# Side-chain edits at the interface of a nanobody and a four-helix bundle protein

The starting design was a 113-residue nanobody, modelled with all three CDRs and part of its framework against the helices of a four-helix bundle protein from Chitinophagaceae. All structures and binding outcomes described here were computed, not measured.

Target sequence: MFLQLNHQKLHAYTLSRLLVKECYIVVKRFPPDERFALIQQIKRASLSVCLNIAEGASRKSEQERKRFYEIARGSIVEIDAAFDLANDLGYCSETDVTNLSPLMKQTFAILSKLITMDTGSPNFRNP

Starting nanobody: DVQLQASGGGSVQAGGSLRLSCVASQNISSFYGLGWYRQVPGSQRERVALILREVTFYAGSVEGRFTISRDNAKNSIYLQMNNLKPEDSAVYYCRASNYKDYWGQGTQVTVSS

This is the structural model for those sequences.
């Protein structure tokens, strides 16, 4: 918002911001009893995706960039597992997560490309 | 409360085109998500196309053939369907979402071989 850094041009960052918003929308449908349990875990993991993409994009070292991108991708896996639990507990239906599914898949795929990309020719603008 | 009115369905031969329209009773620029879904009897509703803000997503089976678009001035969401196949036959529903989901009543698309 304020610094106009390179991460703001990454498609992965754009998708992760939408992923955060969508997670926040969906968990509003969960029972209030989950506020400090499953809801909190999903919100924390979603923020971790976005913030670690931004952190990784700011690093000069390829190894450090990939480490932060791996943390972000791991947080996507955590969100996926948390929604398995939400489904098992009856908190959401397939229509409730219809926006989330393509966000999860595409953000995971782009992060996986960023983690494995050859340093000789990476383009951070469109991974 | 938001009302969505879907239209533009009909019968067409394979290879043909249709354009679906969905008119909202309120300003669609306030919605986070805008989409088209389809359903055949006995199956779950399937996402066909989705706009989340300025990012679009398509089902793999329709990619390259269908285009979702919006016209904020007309409060309308569109689905341009080209090179239609019999497998595309379904009831098509538009959706607008923010913190609540709003669905259109559906429009039937029938593609004959």
């Amino acid at each position: 918002m304020f610094l106009q850094l390179n991460h703001q041009k990454l498609h992965a960052y754009t998708l992760s911001r939408l992923l955060v918003k969508e997670c926040y929308i969906v968990v509003k449908r969960f029972p209030p009893d989950e506020r400090f349990a499953l809801i909190q875990q999903i919100k924390r993991a979603s923020l971790s995706v976005c913030l670690n993409i931004a952190e990784g994009a700011s690093r000069k070292s390829e190894q450090e960039r990939k480490r932060f991108y791996e943390i972000a991708r791991g947080s996507i896996v955590e969100i996926d597992a948390a929604f398995d639990l939400a489904n098992d507990l009856g908190y959401c239906s397939e229509t409730d997560v219809t926006n989330l599914s393509p966000l999860m898949k595409q953000t995971f795929a782009i992060l996986s490309k960023l983690i494995t990309m050859d340093t000789g020719s990476p383009n951070f603008r469109n991974p | 409360d938001v009302q969505l009115q879907a239209s533009g369905g009909g019968s067409v031969q394979a290879g043909g085109s249709l354009r679906l329209s969905c008119v909202a009773s309120q300003n669609i620029s306030s919605f986070y998500g805008l989409g088209w879904y389809r359903q055949v009897p006995g199956s779950q509703r399937e996402r066909v196309a989705l706009i989340l803000r300025e990012v679009t997503f398509y089902a793999g089976s329709v990619e390259g053939r269908f285009t979702i678009s919006r016209d904020n001035a007309k409060n309308s969401i569109y689905l341009q369907m080209n090179n239609l196949k019999p497998e595309d036959s379904a009831v098509y529903y538009c959706r607008a979402s923010n913190y609540k989901d709003y669905w259109g009543q559906g429009t039937q698309v029938t593609v004959s071989s």

Residues are numbered sequentially along each chain, not by an antibody scheme. The binder's CDR1 lay against target Leu18, Lys21 and Ile25, while CDR2 spanned Leu15, Leu18 and the stretch from Asn99 to Gln106. CDR3 reached target Ile25, Lys28, Arg29 and Asn99, and the framework met Thr98 and Pro102. Each variant was made from, and compared with, the best design up to that point, called the template.

## 1. F57K+R95V

Binder Phe57, in CDR2, rested against target Leu15, Pro102, Leu103 and Gln106, and binder Arg95, in CDR3, hydrogen-bonded to target Asn99. Replacing them with lysine and valine was predicted to be severely damaging, and no reliable pose emerged. A charged side chain probably suited the largely nonpolar patch poorly, but the loss of the arginine could equally have been responsible.

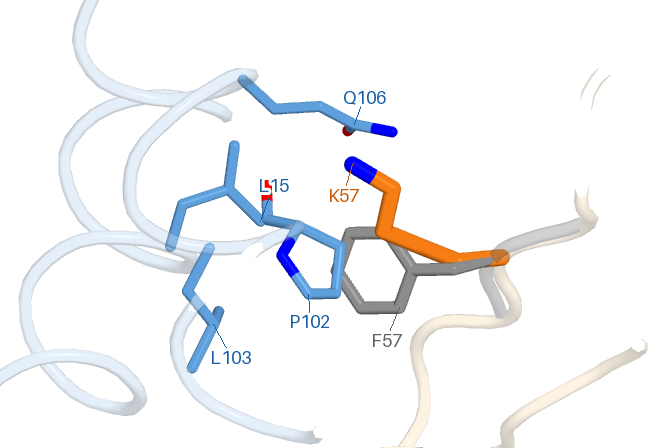
F57K laid onto the earlier pose near target Leu15, Pro102, Leu103 and Gln106, with the old side chain gray, the new one orange and target residues blue. Here and below, any dashes link polar atoms that lie close in one sampled model; some don't hold up in repeat predictions, and the text doesn't count them.

## 2. F31L+N98D

Binder Phe31, in CDR1, had no consistent contact with the target, and Asn98, in CDR3, only grazed target Ile25. With leucine and aspartate in their places, predicted binding was stronger, and this variant became the template.

Leu31 also made no lasting contact, but Asp98 formed a salt bridge with target Lys21, and binder Tyr32 gained a hydrogen bond to target Glu22. The new charge pair offered the likeliest explanation, although the two edits were not separated.

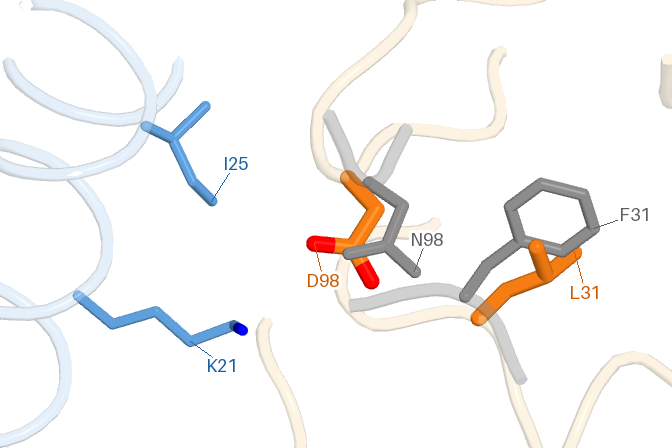
N98D and F31L, shown with target Lys21 and Ile25.

## 3. Y32H

Binder Tyr32, in CDR1, lay against target Lys21 and Ile25 while hydrogen-bonding to Glu22. The modelled interface deteriorated when it became histidine.

His32 kept all three contacts, yet binder Asp98 and Arg53 both lost their interactions with target Lys21. The smaller ring may have shifted the neighbouring loops, at a cost that new contacts with target Leu18 and Thr98 did not repay.

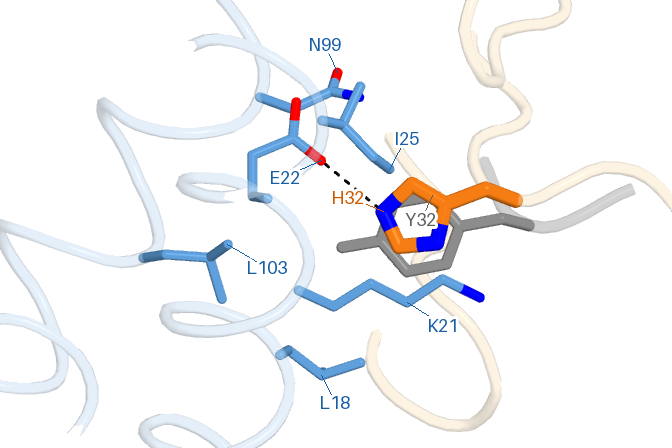
Y32H among target residues including Lys21, Glu22 and Ile25.

## 4. R53Y

In CDR2, binder Arg53 touched target Leu18 and Lys21, placing two positive charges close together. Tyrosine at this position gave weaker predicted binding.

Tyr53 retained only the Leu18 contact. The like-charge pairing was gone, but so were the binder's Tyr32 hydrogen bond to target Glu22 and its Asp98 salt bridge to target Lys21. Any relief from repulsion was apparently outweighed by this disturbance.

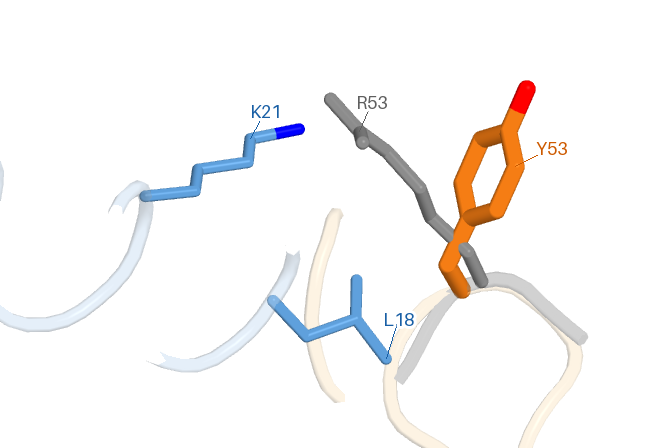
R53Y beside target Leu18 and Lys21.

## 5. Y32I+Y99E

Isoleucine replaced binder Tyr32, which contacted target Lys21, Glu22 and Ile25, and glutamate replaced CDR3 Tyr99, which lay on target Ile25 and Lys28. The pair was predicted to be damaging.

Ile32 still packed against target Lys21 and Ile25 but could not hydrogen-bond to Glu22. Glu99 made a salt bridge with target Lys28 while leaving Ile25, and the binder's Asp98 salt bridge disappeared. One new charge pair seemed insufficient to offset these combined losses.

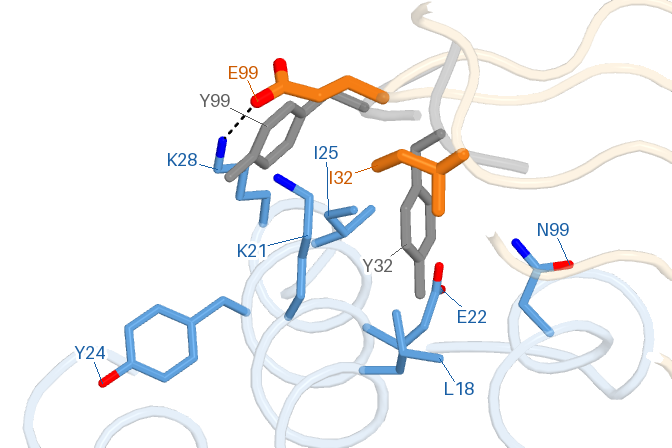
Y32I and Y99E with target residues including Lys21, Glu22, Ile25 and Lys28.

## 6. Y32F+R53L

This variant removed the hydroxyl of binder Tyr32, which bonded to target Glu22, and put leucine in place of Arg53, which touched target Leu18 and Lys21. Predicted binding weakened.

Phe32 packed against target Leu18, Lys21, Glu22 and Ile25, and Leu53 stayed on Leu18. The Glu22 hydrogen bond and the Lys21 salt bridge were both absent, suggesting that nonpolar contact was a poor substitute for polar pairing here.

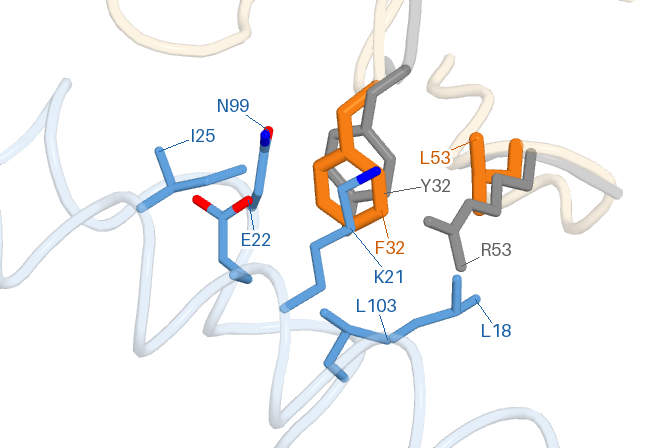
Y32F and R53L near target Leu18, Lys21, Glu22 and Ile25.

## 7. F57W

Binder Phe57, seated among target Leu15, Pro102, Leu103 and Gln106, was enlarged to tryptophan. The modelled interface deteriorated sharply.

Trp57 touched target Pro102 and Gln106 and hydrogen-bonded to the latter, but it reached neither leucine. The larger ring probably could not settle into the same space, and a hydrogen bond made little amends for the lost hydrophobic packing.

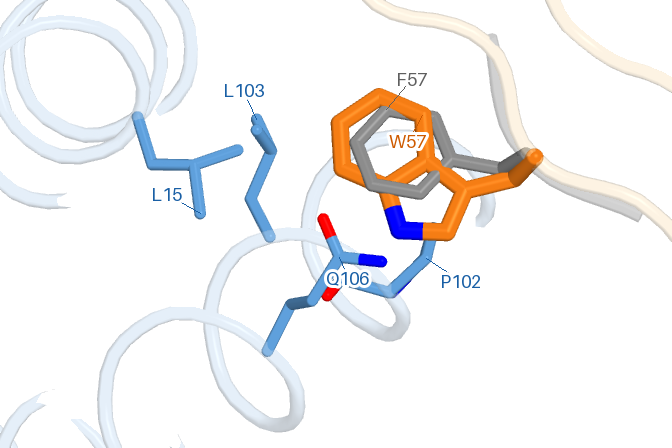
F57W against target Leu15, Pro102, Leu103 and Gln106.

## 8. L50I+E54R

In CDR2, binder Leu50 lay against target Asn99, and Glu54 brushed target Thr14. Changing them to isoleucine and arginine was predicted to be tolerated, with no clear gain, so the template was retained.

Ile50 kept the contact, whereas Arg54 found no stable partner, which may explain why the charge reversal passed without evident cost. Binder Tyr37 moved its hydrogen bond from target Thr98 to Asn99 as binder Arg95 released that residue, so one partner appeared able to stand in for another.

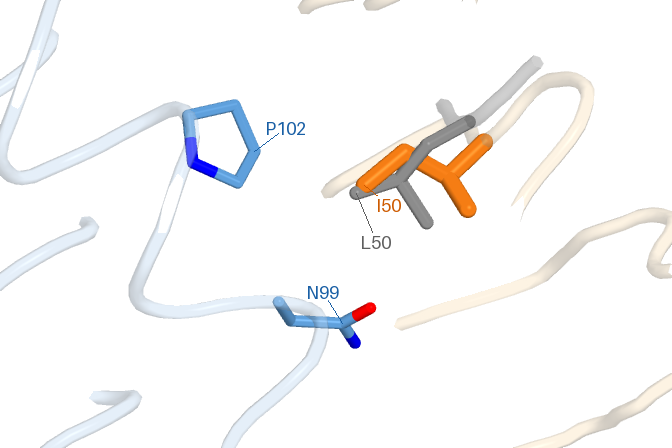
L50I next to target Asn99 and Pro102.

## 9. V55N+D98Y

Binder Val55, in CDR2, packed against target Leu18, and binder Asp98 paired with target Lys21. With asparagine and tyrosine substituted, predicted binding was far weaker, and the complex could not be placed with confidence. A polar amide facing a leucine and the removal of a salt bridge were both plausible causes.

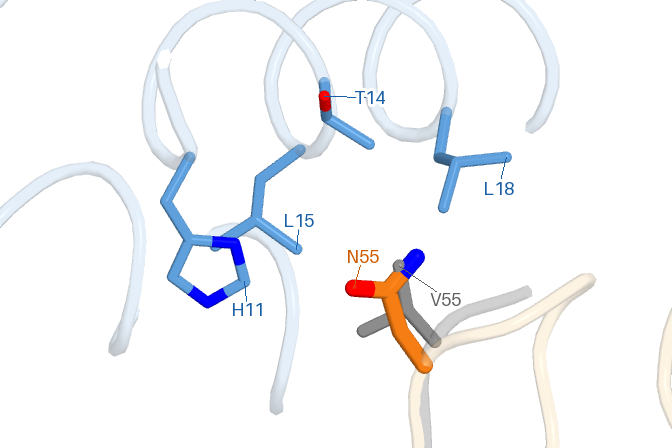
V55N with target His11, Thr14, Leu15 and Leu18.

## 10. Y32S+R53E

Serine replaced binder Tyr32 over target Lys21, Glu22 and Ile25, while glutamate replaced Arg53 beside target Leu18 and Lys21. Together the edits were predicted to be highly damaging.

Glu53 formed a salt bridge with target Lys21, but binder Asp98 lost its own. Ser32 made only glancing contacts, and binder Tyr99 came away from target Ile25. The exchange of salt bridges presumably gained little, while the missing ring left this helix poorly covered.

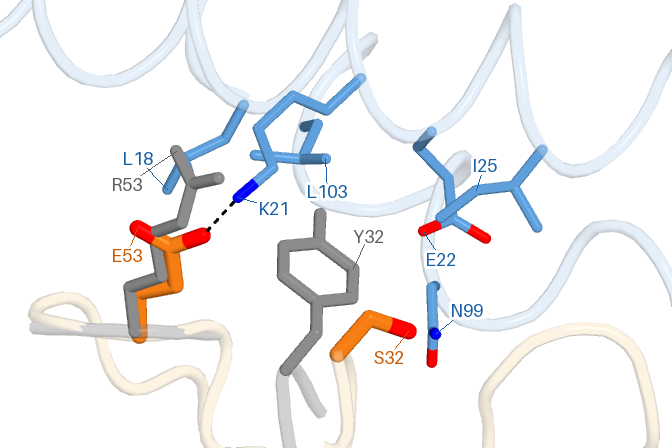
Y32S and R53E with target residues including Leu18, Lys21, Glu22 and Ile25.

## 11. D101N

Binder Asp101, in CDR3, formed a salt bridge with target Arg29 but also sat near the like-charged target Asp96. Its conversion to asparagine left predicted binding essentially unchanged, and the edit was not kept.

Asn101 only skimmed target Arg29, Thr95 and Asp96. Removing the charge may have cancelled an attraction and a repulsion of similar size.

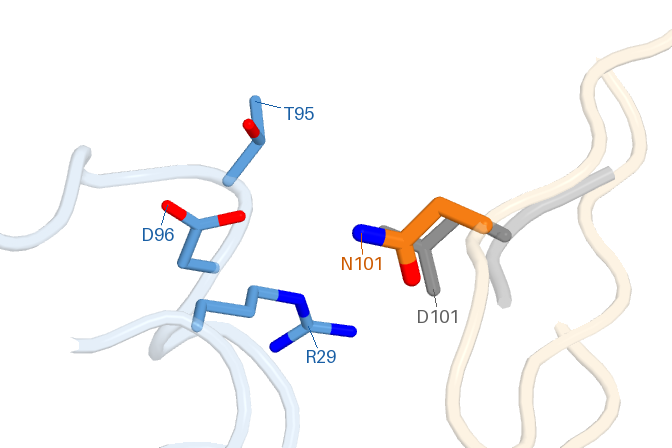
D101N near target Arg29, Thr95 and Asp96.

## 12. R95I

Binder Arg95, hydrogen-bonded to target Asn99, was changed to isoleucine. Predicted binding fell steeply, and no dependable pose was obtained.

The hydrogen bond alone did not explain this, since variant 8 had lost it without penalty. The long, charged side chain may instead have supported CDR3 or suited its polar surroundings in a way that a short hydrophobic one could not.

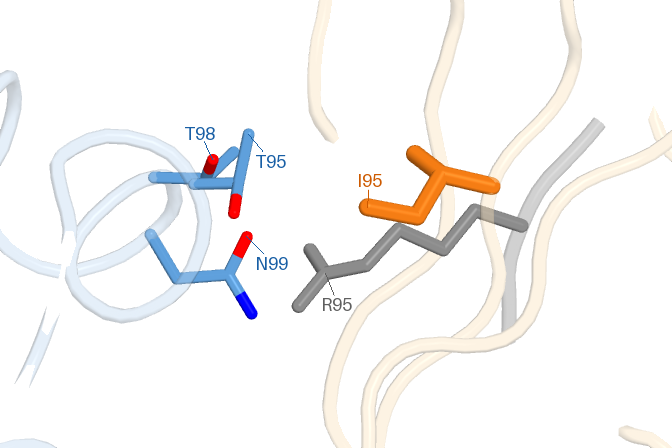
R95I facing target Thr95, Thr98 and Asn99.

## 13. Y32M+R95A

Methionine took the place of binder Tyr32, which contacted target Lys21, Glu22 and Ile25, and alanine that of Arg95, which bonded to target Asn99. The modelled interface deteriorated greatly, leaving no credible pose. Losing Arg95 could have sufficed, given variant 12, so little could be concluded about the methionine.

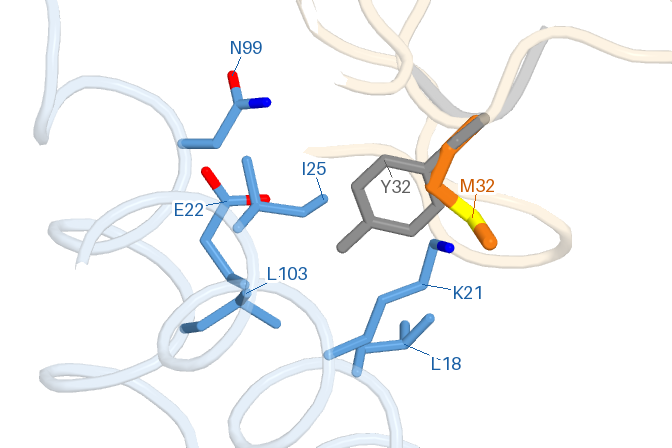
Y32M laid onto the earlier pose, near target Lys21, Glu22 and Ile25.

## 14. L50T+Y99F

Binder Leu50, against target Asn99, became threonine, and binder Tyr99, against target Ile25 and Lys28, became phenylalanine. The combination was predicted to be advantageous and was adopted as the template.

Phe99 preserved both contacts, suggesting that the hydroxyl was dispensable, while Thr50 made only slight contact with target Asn99. Binder Tyr37 took over the hydrogen bond to that asparagine from Arg95, and binder Arg47 lost its bond to the backbone of target Thr98. These changes did not clearly account for the gain or assign it to either edit.

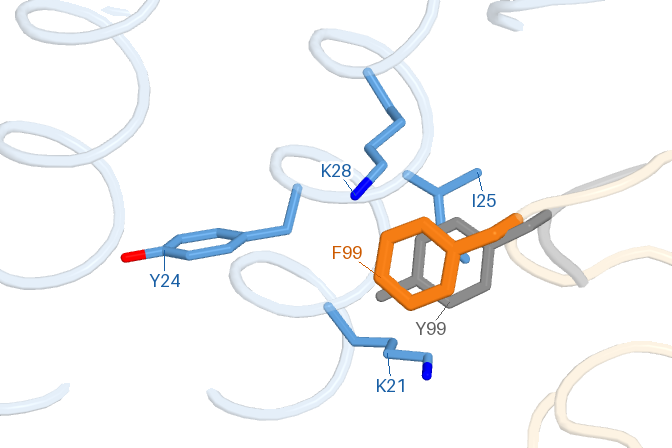
Y99F with target Lys21, Tyr24, Ile25 and Lys28.

## 15. S97H

In CDR3, binder Ser97 hydrogen-bonded to target Asn99. The modelled interface improved with histidine in its place, and the edit was carried forward.

His97 hydrogen-bonded to target Glu22 instead, and binder Thr50 now bonded to target Asn99. Binder Asp98 added a backbone hydrogen bond to target Arg29, although binder Tyr37 lost its bond to target Thr98. The longer side chain probably helped by engaging the acidic residue while other groups satisfied the asparagine.

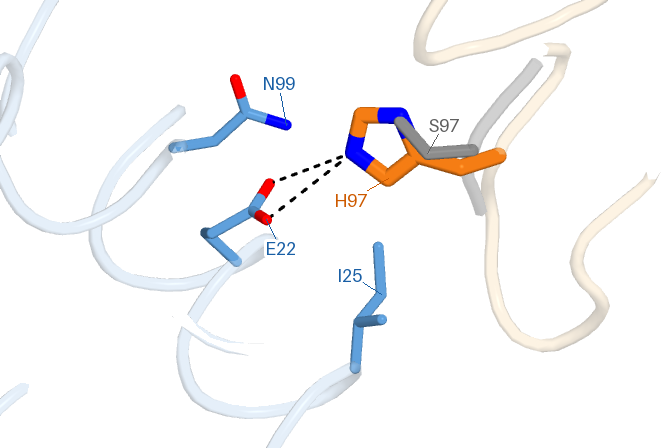
S97H among target Glu22, Ile25 and Asn99.

## 16. D98L

Binder Asp98 held a salt bridge to target Lys21 and a backbone hydrogen bond to target Arg29. Leucine, similar in size but uncharged, was predicted to be severely damaging, and no reliable pose remained. This single edit supported the inference that the carboxylate anchored CDR3 to the lysine.

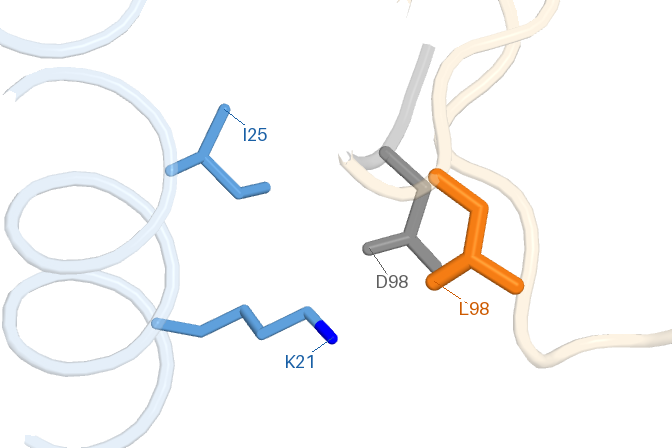
D98L laid onto the earlier pose beside target Lys21 and Ile25.

## The resulting design and the preferences of the target

The best design was variant 15, which carried F31L+L50T+S97H+N98D+Y99F. Its interface was modelled with confidence, and its predicted binding was far stronger than that of the starting nanobody.

Final nanobody: DVQLQASGGGSVQAGGSLRLSCVASQNISSLYGLGWYRQVPGSQRERVATILREVTFYAGSVEGRFTISRDNAKNSIYLQMNNLKPEDSAVYYCRAHDFKDYWGQGTQVTVSS

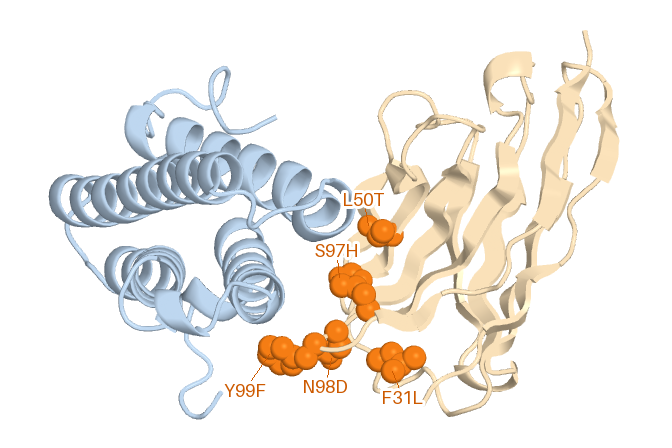
The final complex, with the target pale blue, the binder pale orange and side chains that differ from the start as orange spheres.

The predictions favored a binder that combined close packing with specific polar pairs. Phenylalanine at binder position 57 suited the patch around target Leu15, Pro102 and Leu103, with Leu52 and Val55 covering target Leu18 nearby. Aspartate at position 98 answered target Lys21, while tyrosine at 32 and histidine at 97 supplied hydrogen bonds to target Glu22. Binder Tyr32 and Phe99 laid aromatic rings over target Ile25, and binder Tyr37 and Thr50 offered hydroxyls to target Asn99. Arginine was preferred at binder positions 53 and 95, even though each could lie near a positive charge on the target. Positions 54 and 101 appeared more permissive.

The predictions argued against a bulkier ring at position 57, small or hydrophobic residues at 95, and hydrophobic residues at 98. They also disfavored every variant that replaced Tyr32, though only histidine was tested alone. Above all, they discouraged gaining a new contact at the expense of the hydrophobic seat of Phe57 or the salt bridge from binder Asp98 to target Lys21.